# Swapping residues in a minibinder for a Larkinella PAS domain-containing protein

Target sequence: MHLNQSYAEYLQHTSISARPFPAASLEVFLLDQAQDRHHRREVETLQDFAEVFDWKLRRNYEKVLHDGYTLIVSNAAKSILWVSHQFLAMTGYSPNEVIGRTPRFLQGPDTDPARIRQLSNELALASQSQRITPICQQLINYRKGGIPYLCDLEIDPIWNHRGELTHYIAVEKEV

Starting minibinder: SEEERQKAKKKIAKYLEKLINAQKNKIKFKEQLILLKILLNDYEEEFKDDPEMLEYIKEMRRKRKEVKEKYEKEQKQ

In silico complex, binder last:
Amino acid sequence: MHLNQSYAEYLQHTSISARPFPAASLEVFLLDQAQDRHHRREVETLQDFAEVFDWKLRRNYEKVLHDGYTLIVSNAAKSILWVSHQFLAMTGYSPNEVIGRTPRFLQGPDTDPARIRQLSNELALASQSQRITPICQQLINYRKGGIPYLCDLEIDPIWNHRGELTHYIAVEKEV
Amino acid sequence: SEEERQKAKKKIAKYLEKLINAQKNKIKFKEQLILLKILLNDYEEEFKDDPEMLEYIKEMRRKRKEVKEKYEKEQKQ
Repeated sequence: MHLNQSYAEYLQHTSISARPFPAASLEVFLLDQAQDRHHRREVETLQDFAEVFDWKLRRNYEKVLHDGYTLIVSNAAKSILWVSHQFLAMTGYSPNEVIGRTPRFLQGPDTDPARIRQLSNELALASQSQRITPICQQLINYRKGGIPYLCDLEIDPIWNHRGELTHYIAVEKEV
Repeated sequence: SEEERQKAKKKIAKYLEKLINAQKNKIKFKEQLILLKILLNDYEEEFKDDPEMLEYIKEMRRKRKEVKEKYEKEQKQ
């Protein structure tokens, strides 16, 4: 099932009207239009990954994006391939600064090494166990400039239809 | 600005070069194909009021498609 197909079906059922708005709400309408365009492009990006790599998705990432979570797509070697727009606001790093890197650069002095070790162990076991459930953890990460924040993360192992682990999608939120 | 245009063009050219050079590795090629598309989409939005940049981006999309089609033809044999 392709993410873009579900989104297109949603739009057909929720008619977006070009009705006139009250003058006081014009600013809100223009912001909604920008958010819809941004959202559509990110959904298309996830669809491109899913189509090209034959992903067997088990979660509605369109809804995850709509709900304001940060998405991070990484390859099986854990190199970052893509981040959603919320990543910059959360971390202070632009996509240009992080594509091709592992997320280790977000760690710092107060990041709990036992939690990192647990996360690493669960990720290593994911390919052996055909894991489909998220790997969940809370970590102290550091924004650009060294400001700590608490990150609540869920990492979804992504399998293709041939049973191969190809990617990870991390769903993240500052708490 | 003209500085921003040249910076964007240089980065697009670098990504296209990475795509061309990734043809020996199927996984890397597919990833670079998506990464270049994302970069072109981002710059299309950034330069949406700049006809010169929009024309450049259109040409780079054409080159990306050509590389993709060449690669797919070679995989079919």

All structures and binding effects described here are predicted by computer rather than measured.

## Trial 1: E44L

What happens when leucine replaces a glutamate in the binder's second helix?

Prediction: The ranking is about the same. Leucine gives up E44's salt bridge with target R41 and finds no steady partner. Other contacts rearrange, with binder E31 gaining a hydrogen bond to target N75. The bridge appears dispensable, and the starting design remains the current lead.

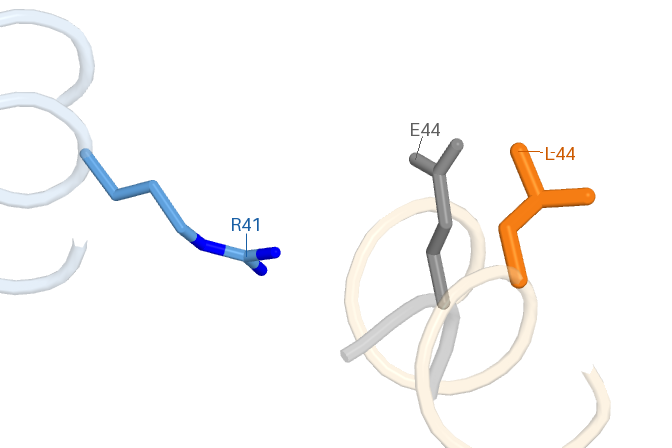
E44L beside target R41, with the old side chain gray, the new one orange and the target blue. The close-ups each come from a single predicted structure, whose polar contacts are dashed; the text goes by what most predictions agree on, which may be fewer bonds.

## Trial 2: K30R and E45R

How does the second helix fare with arginine at these positions?

Prediction: The modelled interaction gets weaker. Binder R30 rests against target V52 and F53, as lysine did. Binder R45, however, brings positive charge close to target R41. Repulsion is plausible, though either swap could be responsible. Neither is kept.

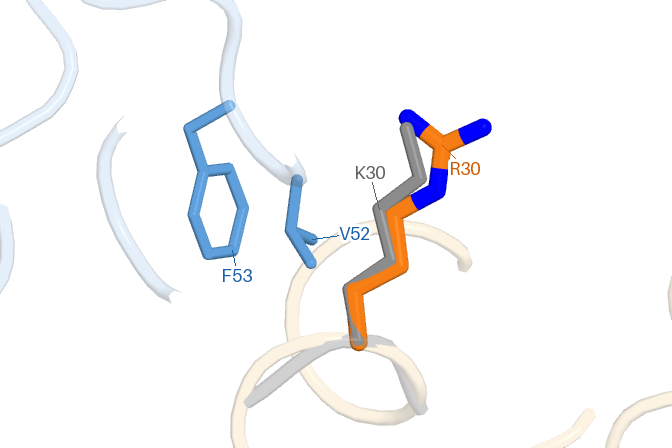
K30R with target V52 and F53.

## Trial 3: I27L and D42E

What follows from reshaping one side chain and lengthening another in the same helix?

Prediction: The design ranks about level with the current lead. Before and after, binder position 27 only grazes target F53, and position 42 only grazes target R41. Similar chemistry at marginal contacts seems to matter little, and both swaps are dropped.

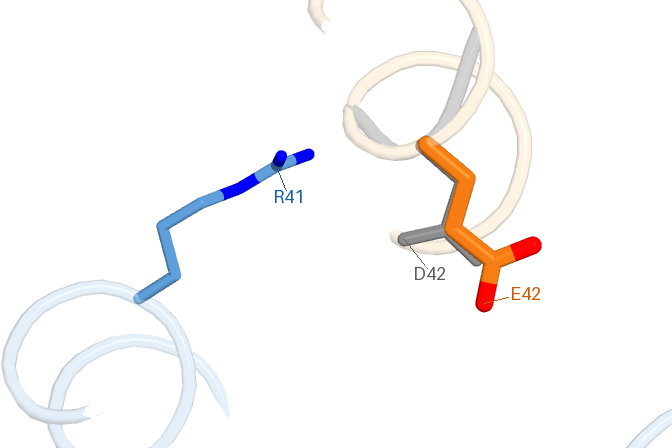
D42E near target R41, with the old binder laid onto the new pose.

## Trial 4: Q6E and I27Q

What do a first-helix glutamate and a second-helix glutamine bring?

Prediction: This is a predicted gain, and the design becomes the current lead. Where isoleucine only brushed target F53, binder Q27 lies against it, and its amide hydrogen-bonds to the backbone of target T166. Binder E31 adds a hydrogen bond to target H167. Binder position 6 has no steady target contact either way, so Q27 is the likelier cause, though it is not tested alone.

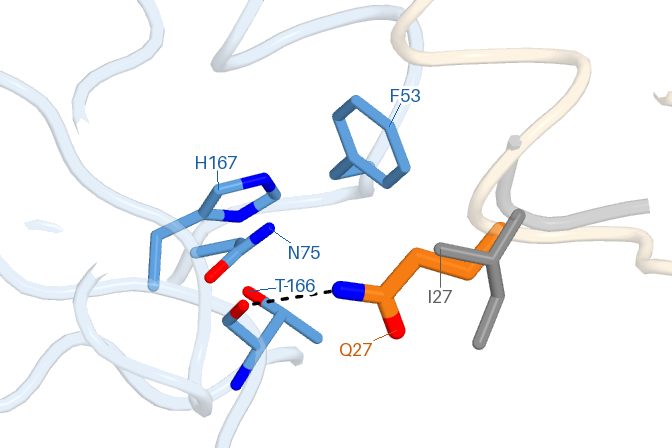
I27Q with target F53, N75, T166 and H167.

## Trial 5: E31R and L35F

What happens with larger side chains on neighboring turns of the second helix?

Prediction: The predicted loss is large, and both swaps are discarded. Binder E31 touched target F53 and L81 and hydrogen-bonded to H167, while binder L35 also met L81. The variant cannot be placed reliably, so charge reversal and crowding are only possible explanations.

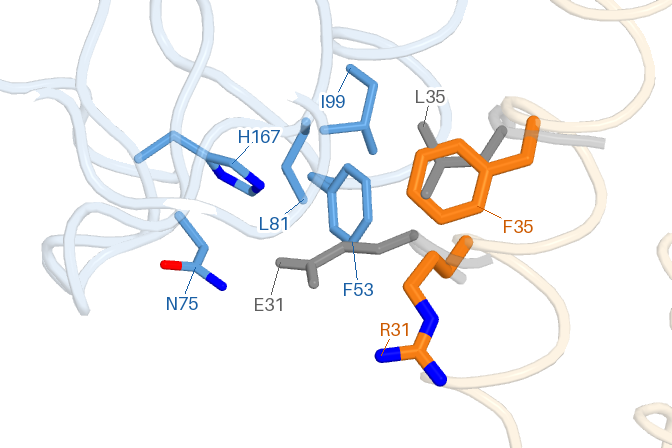
E31R and L35F with target F53, N75, L81, I99 and H167.

## Trial 6: Q27T and L35V

How do smaller, branched residues fare at these positions?

Prediction: The ranking hardly moves, so the current lead stays. Binder T27 loses the hydrogen bond to target T166 and only skims F53, while binder V35 still reaches target L81. That hydrogen bond appears nonessential, although added contacts, such as binder I34 against target D48, may compensate.

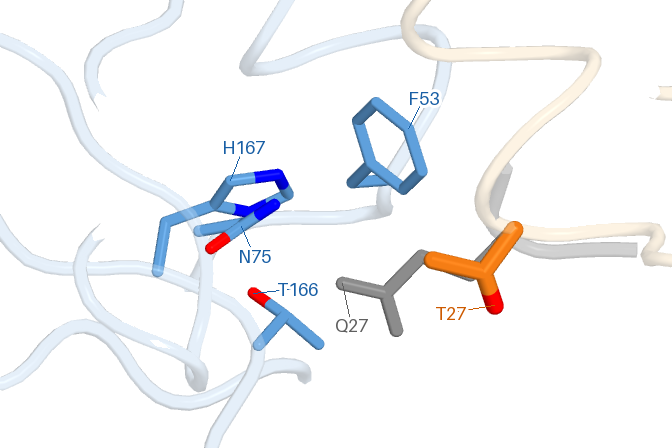
Q27T with target F53, N75, T166 and H167.

## Trial 7: K30I and K37N

What follows from replacing these second-helix lysines with uncharged residues?

Prediction: The design ranks far lower and is set aside. Binder K30 lay against target V52 and F53, and binder K37 formed a salt bridge with target D48. Isoleucine lacks lysine's reach and asparagine its charge, but the variant's placement is too uncertain to show which matters.

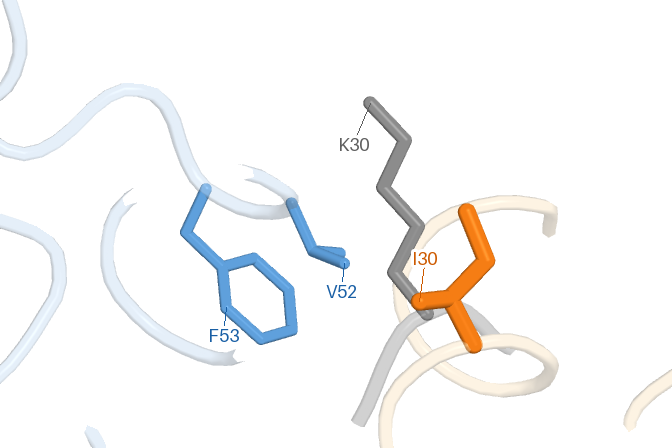
K30I with target V52 and F53.

## Trial 8: E31Q

What happens when this glutamate becomes its neutral amide?

Prediction: Predicted affinity is much lower, so E31 stays. Binder Q31 still touches target L81 but loses F53 and the hydrogen bond to H167. Binder Q27 also loses its bond to target T166. Glutamine is nearly the same size as glutamate, so this lone swap suggests that the charged carboxylate matters.

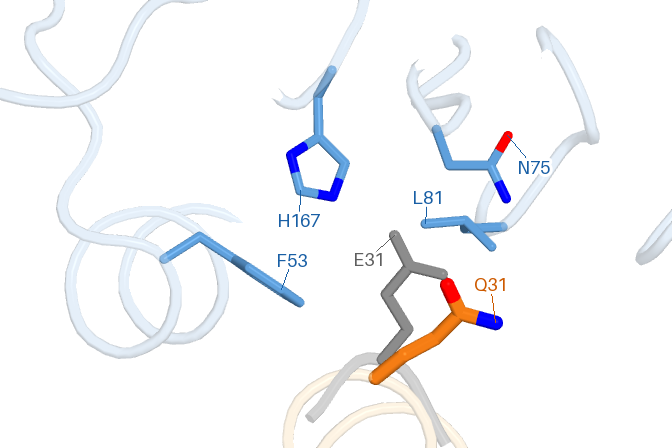
E31Q with target F53, N75, L81 and H167.

## Trial 9: E31M and I34L

How do methionine and leucine fare here in the second helix?

Prediction: The design ranks worse and is not kept. The pose shifts, and binder M31 retains only target F53, losing L81 and the hydrogen bond to H167. Binder position 34 moves from target F49, V52 and F53 to D48 and F49. Given E31Q, the missing carboxylate is the likelier cause.

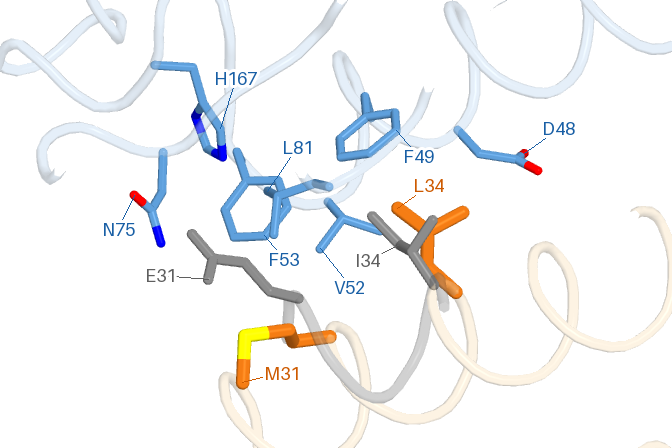
I34L and E31M with target D48, F49, V52, F53, N75, L81 and H167.

## Trial 10: E31N and I38L

What do asparagine and leucine do at these second-helix positions?

Prediction: The modelled interaction gets much weaker, and the current lead stands. No dependable pose emerges. Asparagine is shorter than binder E31 and uncharged, while leucine may alter binder I38's fit against target T45 and W82. The result matches the other replacements of E31, but I38L could contribute.

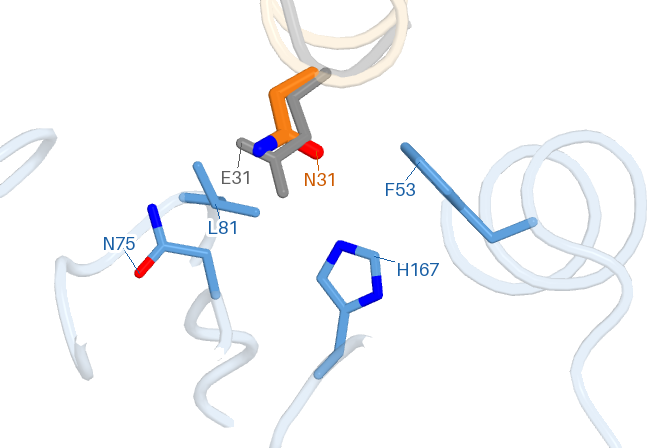
E31N with target F53, N75, L81 and H167, the variant laid onto the earlier design's pose.

## Trial 11: Y15A and I34L

What happens when leucine at 34 is paired with a first-helix alanine?

Prediction: There is no clear change, and neither swap is carried forward. Alanine removes binder Y15's glancing contact with target I99. Binder L34 again trades target V52 and F53 for D48 while keeping F49, and binder K11 loses its hydrogen bond to target N96. The swaps could be neutral or could cancel.

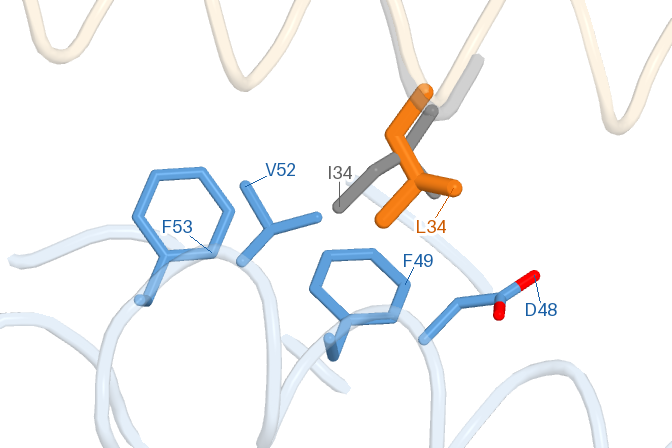
I34L with target D48, F49, V52 and F53.

## Trial 12: I38E

How does a negative charge fare in place of this second-helix isoleucine?

Prediction: The result is a predicted loss, so I38 stays. Binder E38 keeps contact with target T45 but loses W82. A carboxylate probably suits that aromatic surface less well than a hydrocarbon side chain does.

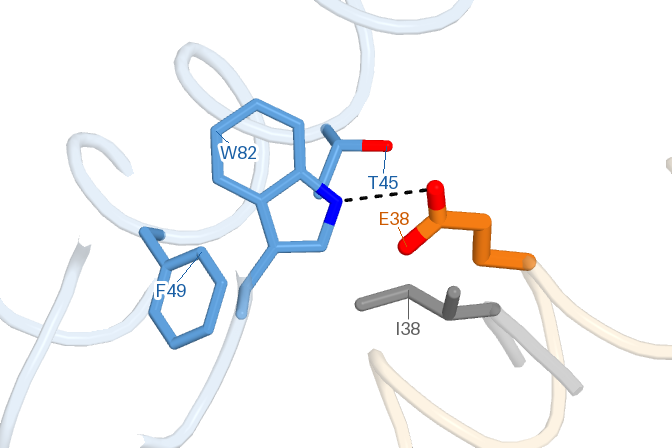
I38E with target T45, F49 and W82.

## Trial 13: Y15F and K30R

What follows from removing a hydroxyl and exchanging one positive residue for another?

Prediction: The design ranks far worse, and both swaps are dropped. Binder F15 loses tyrosine's faint contact with target I99. Binder R30 keeps target V52 and F53 and even adds a hydrogen bond to V52's backbone. These contacts do not explain the loss. K30R also featured in trial 2, making it suspect, but neither trial isolates it.

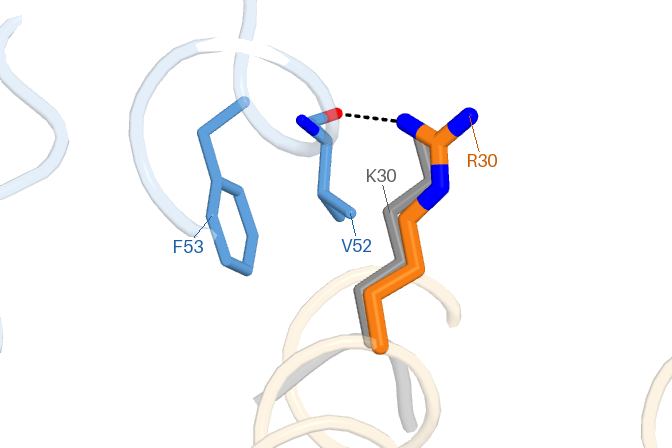
K30R with target V52 and F53.

## Trial 14: I34L

What does this second-helix swap do alone?

Prediction: Predicted affinity is higher, making this the current lead. Binder L34 sits against target D48 and F49, leaving V52 and F53, and binder Q27 also leaves F53. Leucine branches farther from the backbone and favors helices, so fit or helix stability may be responsible. The result suggests that E31M and Y15A masked this benefit earlier.

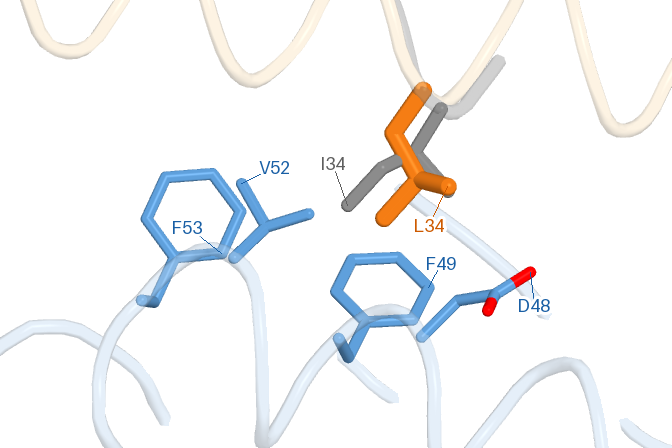
I34L with target D48, F49, V52 and F53.

## Trial 15: L39T

What happens when threonine replaces this second-helix leucine?

Prediction: The design ranks lower, so L39 stays. Neither residue steadily touches the target, leaving no direct explanation at the interface. Threonine is more polar and less suited to helices, and may unsettle the binder's fold.

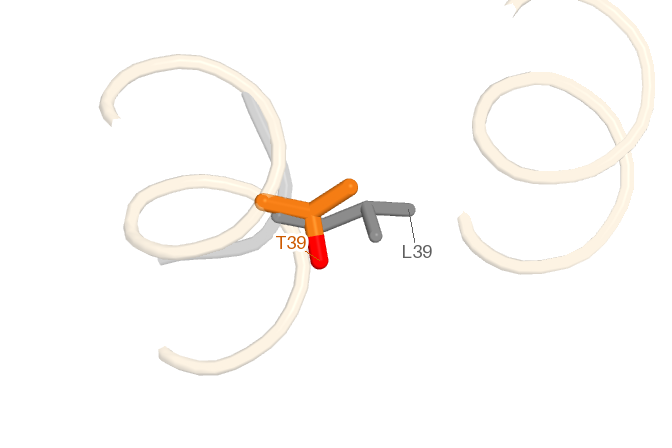
L39T, with no target residue close enough to draw.

## Trial 16: K48R

How does arginine compare with lysine in this binder loop?

Prediction: The modelled interaction is essentially unchanged, and lysine is retained. Either residue puts positive charge near target R37, so any repulsion presumably persists.

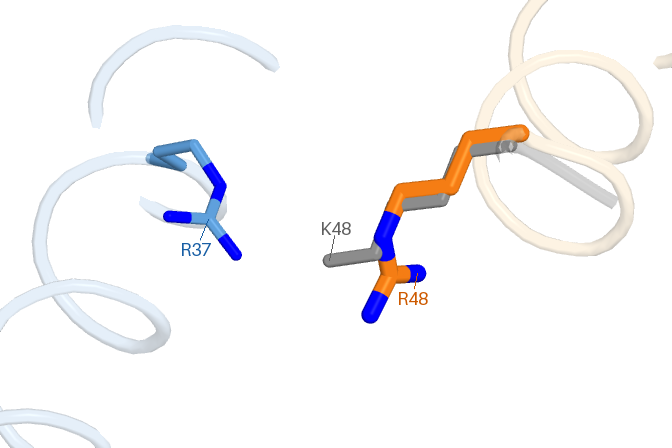
K48R near target R37.

## Trial 17: I20L and Q27E

What do a first-helix leucine and a second-helix glutamate bring?

Prediction: The design ranks higher and becomes the current lead. Binder E27 gives up the hydrogen bond to target T166's backbone and only brushes F53. Binder E31 leaves F53 and switches its hydrogen bond from target H167 to N75. Binder position 20 has no steady target contact before or after. E31's new arrangement may help, but neither swap is isolated.

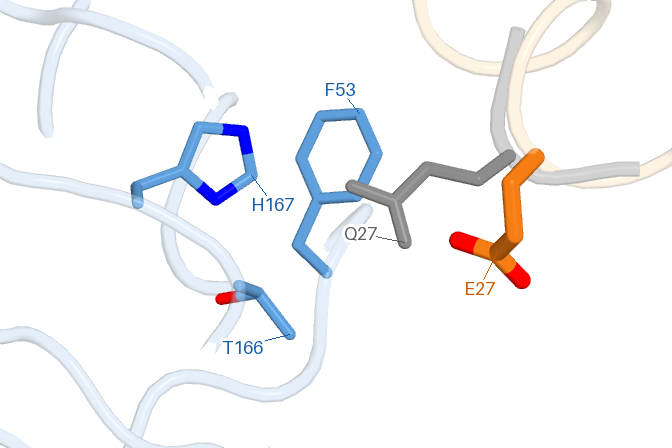
Q27E with target F53, T166 and H167.

## Trial 18: E27Q and K70E

What happens when glutamine returns alongside a charge reversal in the third helix?

Prediction: The modelled interaction gets weaker, and neither swap is kept. Binder Q27 regains its bond to target T166, and binder E31 regains target F53 and H167. Binder position 70 stays off the interface. Together with trial 17, this hints that glutamate is preferable at 27, although K70E could be responsible.

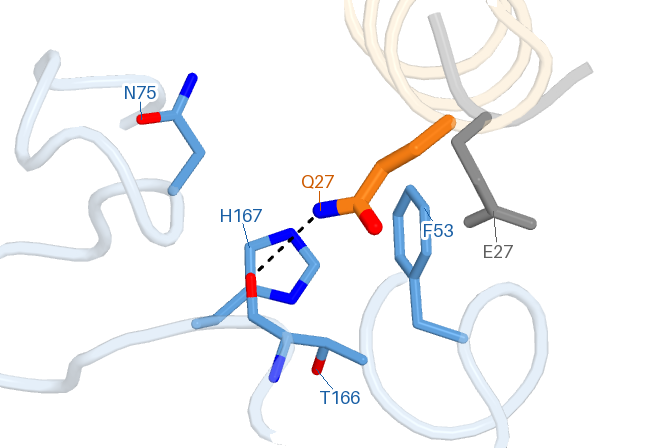
E27Q with target F53, N75, T166 and H167.

## The best design

The design from trial 17 carries Q6E, I20L, I27E and I34L. It ranks far better than the start, and its interface is predicted with confidence.

Final sequence: SEEEREKAKKKIAKYLEKLLNAQKNKEKFKEQLLLLKILLNDYEEEFKDDPEMLEYIKEMRRKRKEVKEKYEKEQKQ

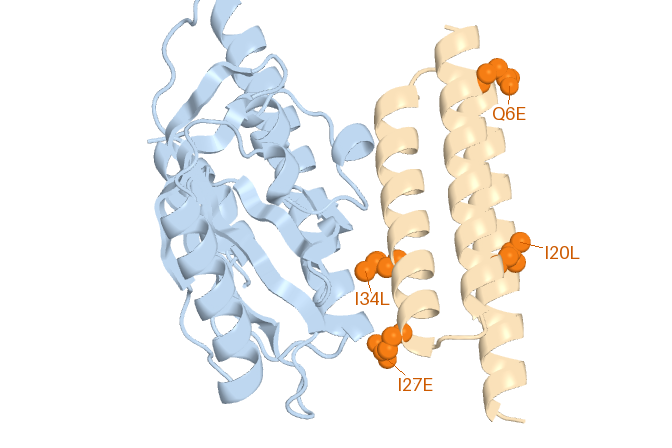
The final complex, with the target pale blue, the binder pale orange and side chains that differ from the start as orange spheres.

## What this target wants

The predictions favor an interface carried by the binder's second helix. Glutamate at 31, touching target L81 and hydrogen-bonding to N75, is the clearest preference: every design that replaces it ranks lower. Hydrophobic side chains suit the neighboring turns, with leucine at 34 against target D48 and F49, leucine or perhaps valine at 35 against L81, and isoleucine at 38 against T45, F49 and W82.

On evidence from paired swaps, the predictions also favor binder K30 against target V52 and F53, binder K37 bridging to target D48, and binder E45, which in the final design bridges to target R41. Glutamate at 27 is a tentative preference.

They argue against glutamate at binder position 38 and threonine at 39, and less firmly against arginine at 30 or 45. Extra hydrogen bonds alone do not guarantee a predicted gain.